# Antibody variants against a KTSC domain-containing protein

The target was a KTSC domain-containing protein, and the sequence used may represent just one domain of it.

Target sequence: MPHVQSEAVAQIEYDAPSRTLFVRFTSGEWYSYFDVPPRVREAFEAAESKGRFFQEHIRDRYAYQGPLEVSA

The binder was an antibody Fv, made of a heavy and a light variable domain.

Starting design: VH: EVQLVESGAEVKKPGSSVKVSCKASGGTFNDYIISWVRQAPGQGLEWMGRIVVRFRVTRYAQKFQGRVTITADESTSTAYMELSSLRSEDTAVYYCARRLDGSSSSGMDYWGQGTTVTVSS VL: QSALTQPASVSGSLGQSVTISCTGTSSDERLMSRVSWYQQHPGKAPNLMIYDTTRASGVSNRFSGSKSGNTASLTISGLQAEDEADYYCSSYVSGNLLVFGGGTKLTVL

Co-folded model of the target and the binder:
């Protein structure tokens, strides 16, 4: 089963205390990524291409959960 | 002001299940991370798991994996914890507690009053 | 048992200072990056005192938190009778999990 349908990133959110990164893709799906250091989140926020950064630094490096059920 | 109110005390037999509710008021429930924490008589605090309400994503302590289910109902601003296959060792006070999702605060700043669950034959 | 170790009890005299330690038992020093401290009086829910090294809203400046290496510390100065309680530390561990220390009973003499 594919990890995500699209790796084009639409939004990112971060919970610093738990080091949990939340990523919404242009498909509309959300995923959570575990144990993401703050410096990686900062680099992700600053990246010129969020999609390329995700592929190179997030996708295969962190355990994840998703697609998430997001509340209306 | 933010408040968490838990359901009333329960007396249960071994092998059964219990479901404790935690109703939130005074804030935006969808922004909460709700943890469940228990305390057996004379013992310390034991974290059971949590739910990030906005994403309905849960994590459970390994000790409870397979027996605990944490859920949330945004329409009623209520979180739930269900513990199955109860044993006498599950006799404890069960607390819900919150912190804000995405906040720099790492602490649980609001707690329910606690729900006493007694498991006896 | 717990990944965080606290002394079982600590005592101090009225007006003195006491320090309660919380030490990670894992080799992962990042365990101590987001420690919180809770006070619990008998029959009551825990009350957040310190998150990381910041006092929670409404908490007296007699309470301070610090950390160094694999140990976080709660220091209570100017001890008062109402400070007699159980104190717990908590921290995040890998995998989005939270753990509590075993708790410390503070007795005010």
């Amino acid at each position: 089963m594919p990890h995500v349908q699209s790796e084009a990133v639409a939004q990112i959110e971060y919970d610093a205390p738990s080091r949990t990164l939340f990523v919404r893709f242009t498909s509309g799906e959300w995923y959570s990524y575990f144990d993401v250091p703050p410096r990686v989140r900062e680099a992700f926020e600053a990246a010129e291409s969020k999609g390329r950064f995700f592929q190179e630094h997030i996708r295969d490096r962190y355990a994840y959960q998703g697609p998430l059920e997001v509340s209306a | 002001e933010v408040q968490l109110v838990e359901s009333g005390a329960e007396v249960k037999k071994p092998g059964s299940s219990v479901k404790v509710s935690c109703k939130a008021s005074g804030g935006t429930f969808n922004d909460y991370i709700i943890s469940w924490v228990r305390q057996a008589p004379g013992q310390g605090l034991e974290w059971m798991g949590r739910i990030v309400v906005r994403f309905r994503v849960t994590r459970y302590a390994q000790k409870f994996q397979g027996r605990v289910t944490i859920t949330a109902d945004e329409s009623t601003s209520t979180a739930y914890m269900e513990l199955s296959s109860l044993r006498s060792e599950d006799t404890a006070v069960y607390y819900c507690a919150r912190r804000l999702d995405g906040s720099s605060s790492s602490g649980m700043d609001y707690w329910g009053q606690g729900t006493t669950v007694t498991v006896s034959s | 048992q717990s990944a965080l170790t606290q002394p079982a009890s600590v005592s101090g005299s009225l007006g003195q200072s006491v320090t309660i330690s919380c030490t990670g038992t894992s080799s992962d020093e990042r365990l101590m990056s987001r420690v919180s401290w809770y006070q619990q009086h008998p029959g009551k829910a825990p009350n957040l005192m310190i998150y990381d090294t910041t006092r929670a809203s409404g908490v007296s400046n007699r309470f301070s938190g610090s950390k160094s290496g694999n140990t976080a510390s709660l220091t209570i100065s100017g001890l008062q009778a109402e400070d007699e309680a159980d104190y717990y530390c908590s921290s995040y561990v890998s995998g989005n999990l939270l753990v509590f220390g075993g708790g410390t009973k503070l007795t005010v003499l």

The site on the target included strands carrying the aromatic residues Phe22, Trp30 and Phe34 and the acidic Glu13 and Asp15. It also took in a short helical stretch from Ala16 to Ser18 and loop residues such as Asp35 and Ser71. Numbering ran sequentially along each chain and followed no antibody scheme.

All structures were predicted, and the binding outcomes were computed from their interfaces rather than measured. Each mutant was compared with its parent, the best design up to that point.

## Heavy R54V

The heavy R54V mutant ranked lower than the starting design and was set aside. In the parent, this CDR-H2 arginine had made a main-chain hydrogen bond with the backbone of target Ser71. Valine has the same backbone groups, and the mutant could not be placed reliably on the target, so the contacts did not explain the drop.

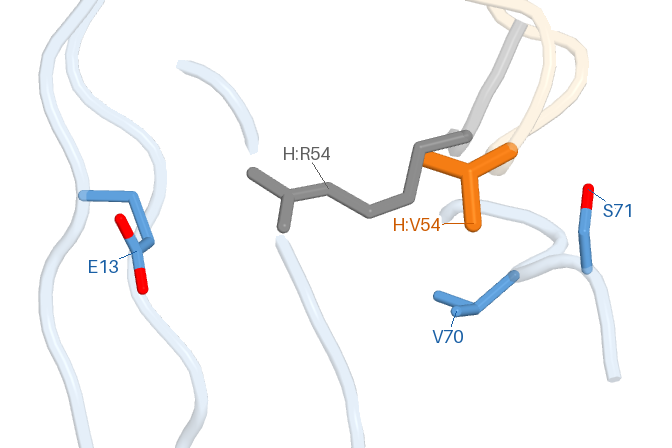
Heavy R54V laid onto the parent's pose, with the old side chain in gray, the new one in orange and target Glu13, Val70 and Ser71 in blue. In every panel, a dashed line is a polar contact in that particular model; the text counts only contacts that most of the models share.

## Heavy R99K

Predicted affinity fell with heavy R99K. Arg99, in CDR-H3, had formed a salt bridge with target Asp15 and rested against Pro17; the lysine mutant gave no trustworthy model of the complex. Since lysine is also positive, arginine's reach or its flat guanidinium group may have mattered beyond charge alone. Arginine stayed.

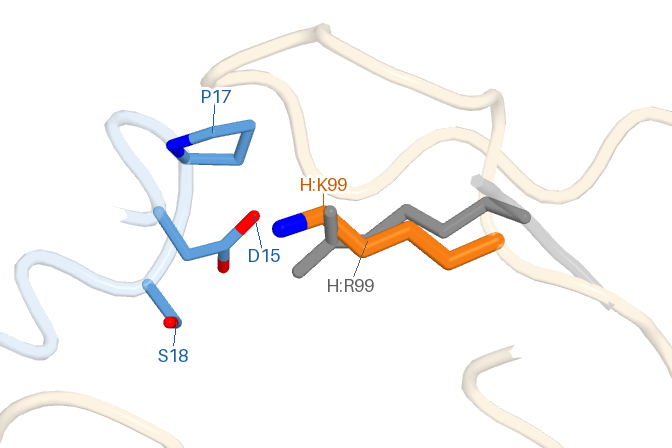
Heavy R99K superimposed on the parent's pose, beside target Asp15, Pro17 and Ser18.

## Light S94R

Light S94R, in CDR-L3, scored about level with the parent and was not kept. Serine and arginine each only grazed target Asp35. Placing a positive charge near an acid was evidently not enough to create a salt bridge.

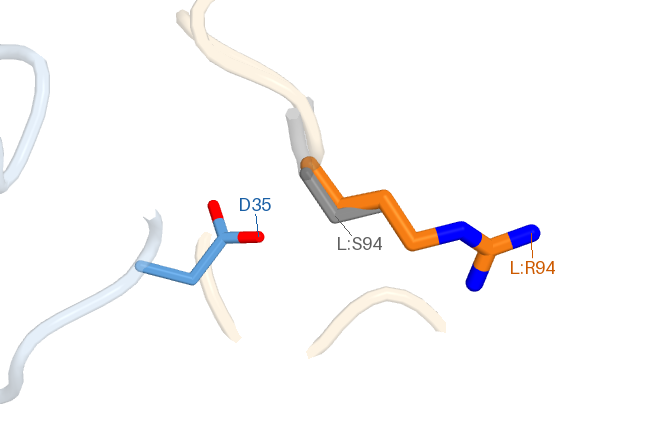
Light S94R beside target Asp35.

## Heavy F55H

Predicted binding was weaker with heavy F55H, so the parent stood. The CDR-H2 phenylalanine had nestled among target Phe22, Trp30, Leu68 and Val70. The more polar histidine ring probably suited this hydrophobic patch less well, although the mutant's placement was too uncertain to confirm that.

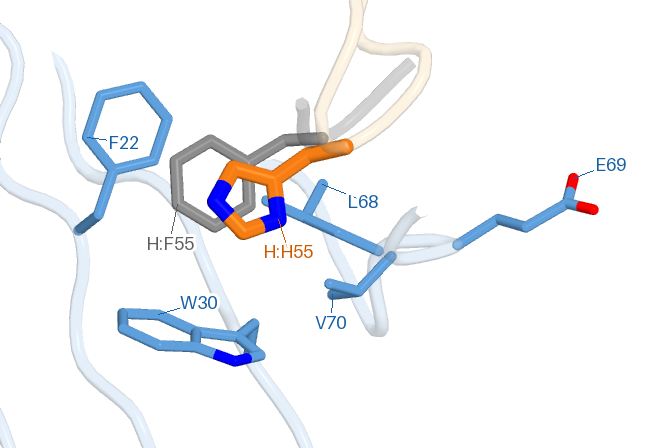
Heavy F55H laid onto the parent's pose, with target Phe22, Trp30, Leu68, Glu69 and Val70.

## Heavy D101F

Heavy D101F ranked far higher and became the new parent. The CDR-H3 aspartate had held its negative charge close to that of target Asp15, whereas phenylalanine lay against target Glu13, Asp15 and Phe22. The change probably both relieved repulsion and added packing surface. Elsewhere, light Arg30 gained a hydrogen bond to the backbone of target Ser18, contact with Arg19 and a salt bridge with Asp35.

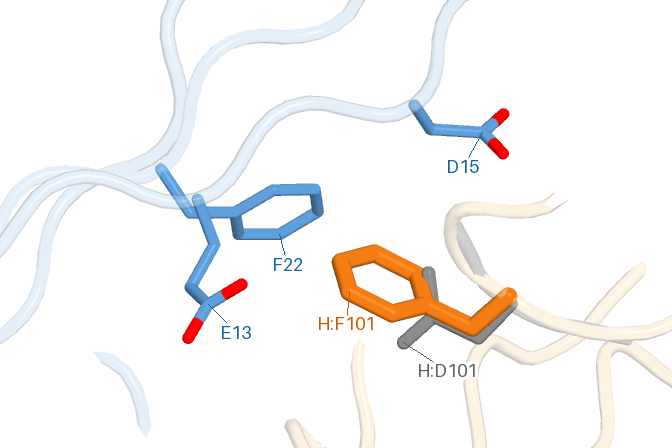
Heavy D101F among target Glu13, Asp15 and Phe22.

## Light R34Y

With light R34Y, predicted affinity was essentially unchanged. The CDR-L1 arginine had leaned on target Pro17, and tyrosine covered both Ala16 and Pro17. This wider contact with the helix brought no clear benefit, and the parent was retained.

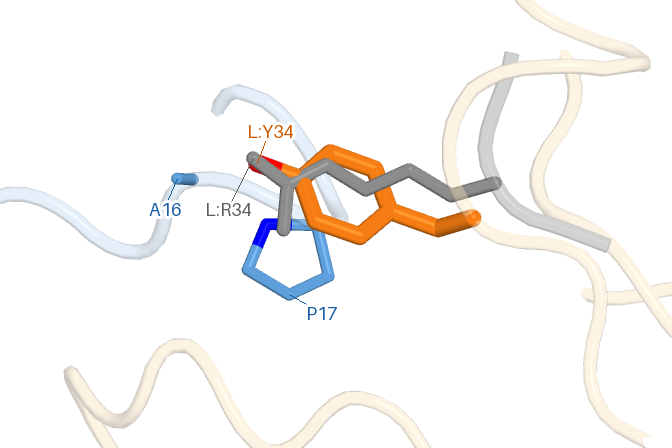
Light R34Y beside target Ala16 and Pro17.

## Light R34Y + N96G

The light R34Y + N96G mutant scored above the parent, and both changes were carried forward. Tyr34 again extended the contact with target Pro17 to Ala16. In CDR-L3, Asn96 had touched target Ser18 and hydrogen-bonded to Thr20, while glycine only brushed Ser18 and Asp35. Heavy Val52 gained contact with target Phe22, heavy Val57 traded target Gln65 for Phe34, and light Arg30 lost its bond to target Ser18.

Because R34Y alone had been neutral, the gain pointed to N96G, by itself or together with the tyrosine. Glycine's small size and flexibility may have let the surrounding loops settle more favorably.

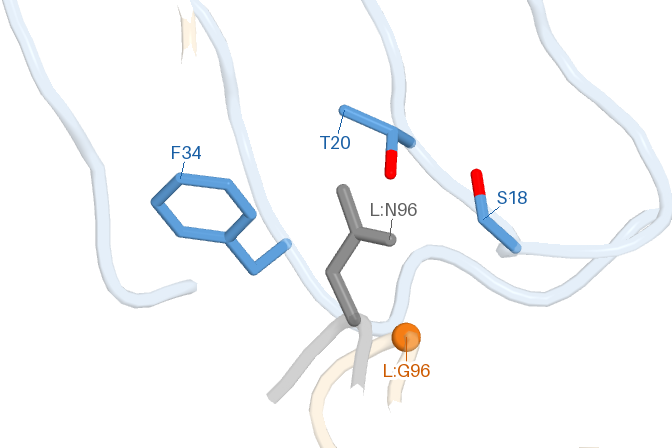
Light N96G with target Ser18, Thr20 and Phe34.

## Heavy F55L

Predicted affinity rose with heavy F55L, which joined the parent. Leucine kept phenylalanine's contacts with target Phe22 and Trp30, left Leu68 and Val70, and reached Glu13. Nearby, heavy Val57 moved from target Phe34 to Trp30, while heavy Arg59 and the backbone of heavy Thr58 gained hydrogen bonds to target Gln65. Backbone bonds from heavy Arg54 to target Ser71 and from heavy Gly102 to target Asp15 disappeared. A smaller but still hydrophobic side chain seemed to let CDR-H2 reseat on the aromatic patch.

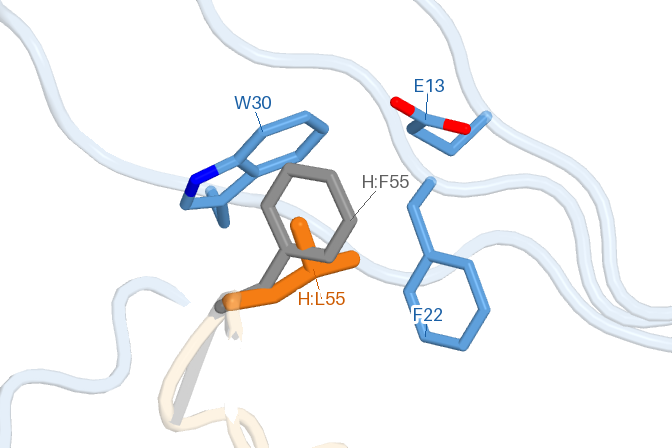
Heavy F55L, with the old binder laid onto the new pose, near target Glu13, Phe22 and Trp30.

## Light Y92Q

Light Y92Q ranked alongside the parent and was not adopted. Glutamine lay against target Pro17 and Ser18, as the CDR-L3 tyrosine had, suggesting that this contact did not require an aromatic ring.

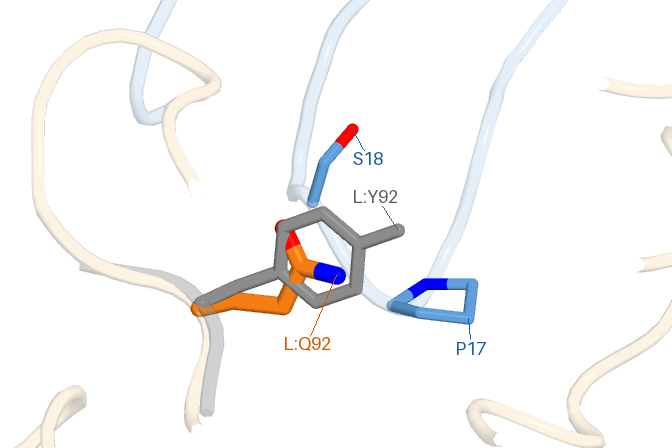
Light Y92Q beside target Pro17 and Ser18.

## Heavy L55T

The heavy L55T mutant scored below the parent, so leucine remained. Threonine retained contact with target Trp30 but lost Glu13 and Phe22. It was probably too short and polar to cover the patch. Together with the histidine result, this suggested a need for a sizeable nonpolar side chain here.

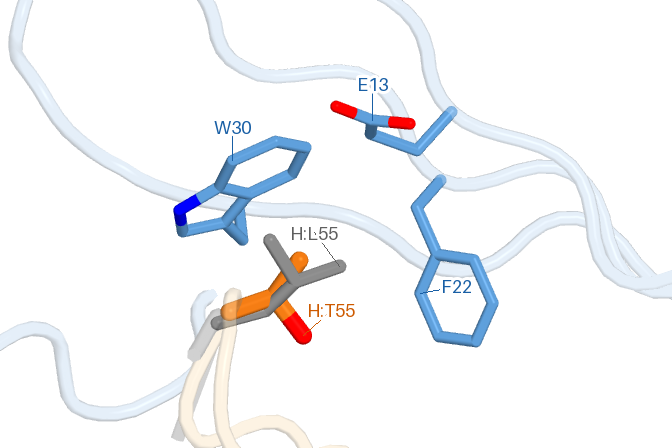
Heavy L55T with target Glu13, Phe22 and Trp30.

## Heavy T58R

Heavy T58R left predicted binding about the same and was not kept. Arginine preserved this CDR-H2 position's backbone hydrogen bond to target Gln65. It also lay along target Glu69, forming a salt bridge and bonding to its backbone. The cost of ordering a long side chain and stripping water from the charges may have offset these additions.

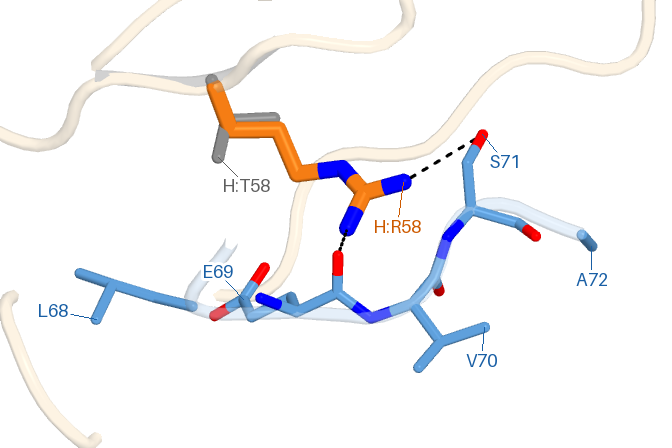
Heavy T58R beside the target stretch from Leu68 to Ala72.

## Heavy R56M + light G95L

Combining heavy R56M + light G95L made little difference to the ranking, and neither change was retained. In CDR-H2, Arg56 had touched target Val70, whereas methionine touched Ser71. In CDR-L3, leucine kept glycine's backbone hydrogen bond to target Asp35 and added contact with Phe34, but light Ser94 lost its own bond to Asp35. The effects of the two changes could not be separated.

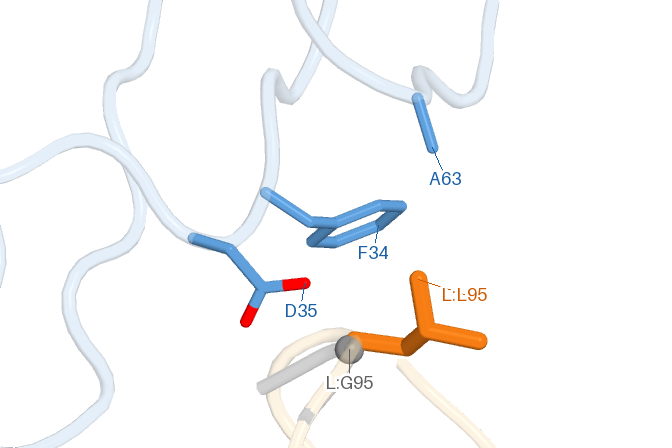
Light G95L with target Phe34, Asp35 and Ala63.

## Heavy R54Y

Predicted affinity held steady with heavy R54Y, and the parent stayed. By this stage Arg54 formed a salt bridge with target Glu13. Tyrosine hydrogen-bonded to target Gln11 instead, and heavy Val52 lost contact with target Phe22. One polar interaction may have replaced another, an option that valine's side chain lacked, though valine had been tried in a different parent.

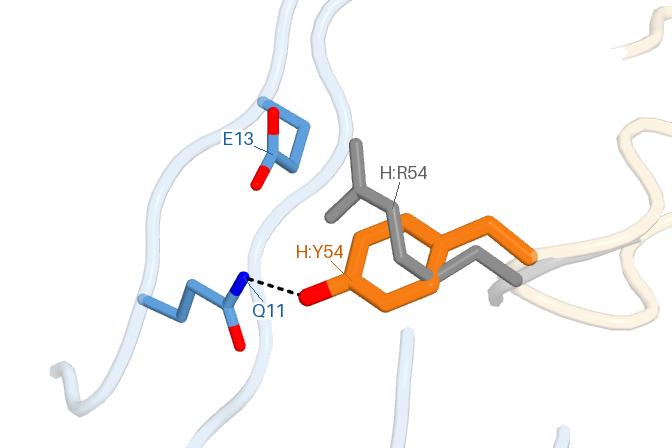
Heavy R54Y near target Gln11 and Glu13.

## Light G95M

Light G95M scored on a par with the parent and went no further. Methionine maintained the backbone bond to target Asp35 and reached Phe34 and Ala63. Meanwhile, light Tyr34 lost contact with target Ala16 and light Ser94 lost its bond to target Asp35, so gains and losses may have cancelled.

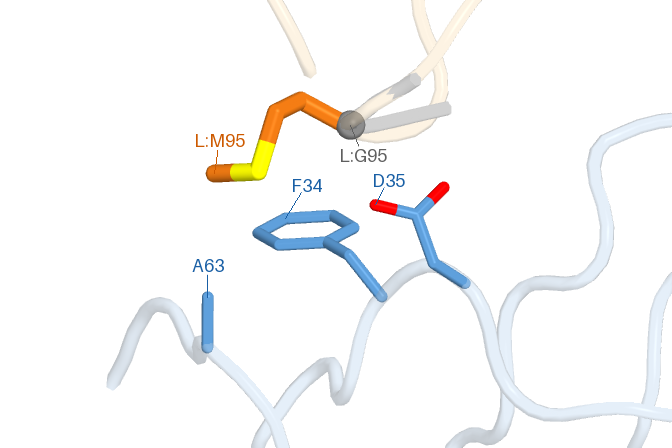
Light G95M among target Phe34, Asp35 and Ala63.

## Light S94T

Predicted binding was much the same after light S94T, and serine was kept. In this parent Ser94 hydrogen-bonded to target Asp35, which threonine scarcely reached. That bond therefore appeared to contribute little.

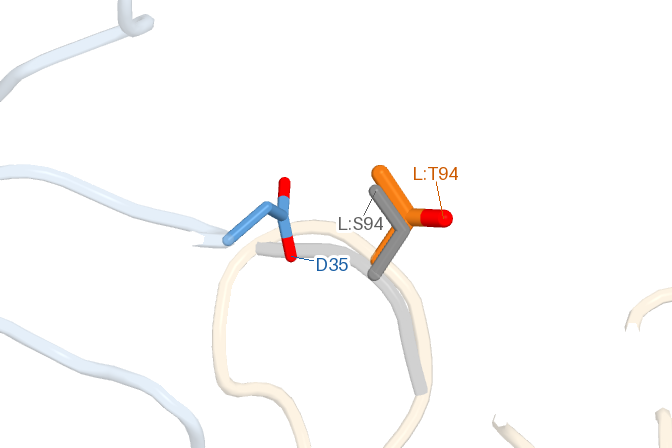
Light S94T beside target Asp35.

## Light Y92S + G96I

The light Y92S + G96I mutant ranked lower and was discarded. Serine made only marginal contact with target Pro17 and Ser18, where tyrosine had packed. Gly96 had skimmed target Ser18, Thr20, Phe34 and Asp35, whereas isoleucine pressed against Asp15 and Phe22.

Heavy Val52 and Val57 both lost contact with target Phe22, and heavy Thr58 switched its backbone bond from target Gln65 to Glu69. New backbone bonds linked heavy Arg56 to target Ser71 and heavy Gly102 to target Asp15. Isoleucine may have displaced CDR-H2, or serine may have been too short to reach the helix well; neither change was tried alone.

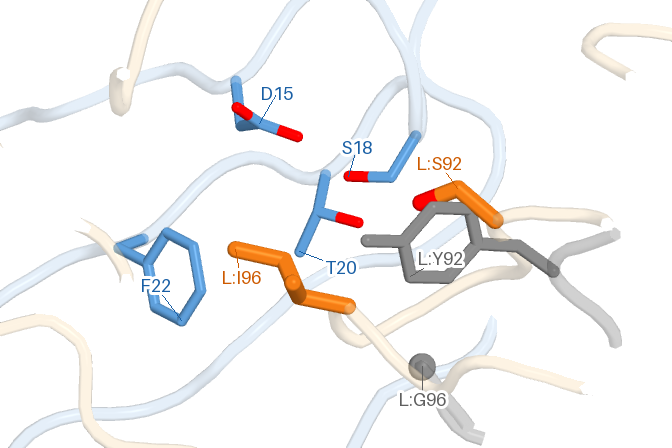
Light Y92S + G96I, with the old binder laid onto the new pose, near target Asp15, Ser18, Thr20 and Phe22.

## The final design

The best design carried heavy F55L + D101F and light R34Y + N96G. It ranked far higher than the start, and its interface was predicted with confidence.

Final design: VH: EVQLVESGAEVKKPGSSVKVSCKASGGTFNDYIISWVRQAPGQGLEWMGRIVVRLRVTRYAQKFQGRVTITADESTSTAYMELSSLRSEDTAVYYCARRLFGSSSSGMDYWGQGTTVTVSS VL: QSALTQPASVSGSLGQSVTISCTGTSSDERLMSYVSWYQQHPGKAPNLMIYDTTRASGVSNRFSGSKSGNTASLTISGLQAEDEADYYCSSYVSGGLLVFGGGTKLTVL

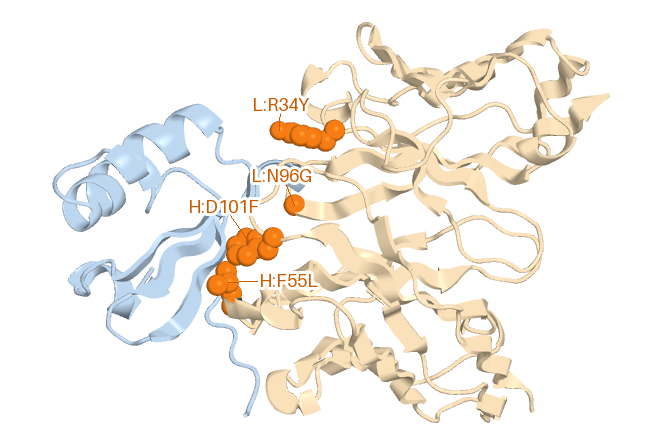
The final complex, with the target in pale blue, the binder in pale orange and side chains that differ from the start as orange spheres.

## What the predictions favored

The predictions favored hydrophobic cover over target Phe22 and Trp30, supplied by heavy Val52, Leu55, Val57 and Phe101. Leucine suited heavy position 55 best, ahead of phenylalanine, while histidine and threonine each ranked below their parents. Near target Asp15, the preferred arrangement was a salt bridge from heavy Arg99 and an uncharged aromatic ring at heavy position 101.

On the light chain, Tyr34 and Tyr92 covered the helix around target Pro17, though neither ring appeared essential. Glycine was favored at light position 96, at least alongside Tyr34. Light positions 94 and 95 and heavy position 58 tolerated changes, but extra contacts there did not raise predicted affinity. Heavy position 54 accommodated arginine or tyrosine, both long and able to form hydrogen bonds.

The choices to avoid, by these predictions, were an acid at heavy 101, lysine at heavy 99, valine at heavy 54, a polar side chain at heavy 55, and a small residue at light 92 combined with a bulky one at light 96.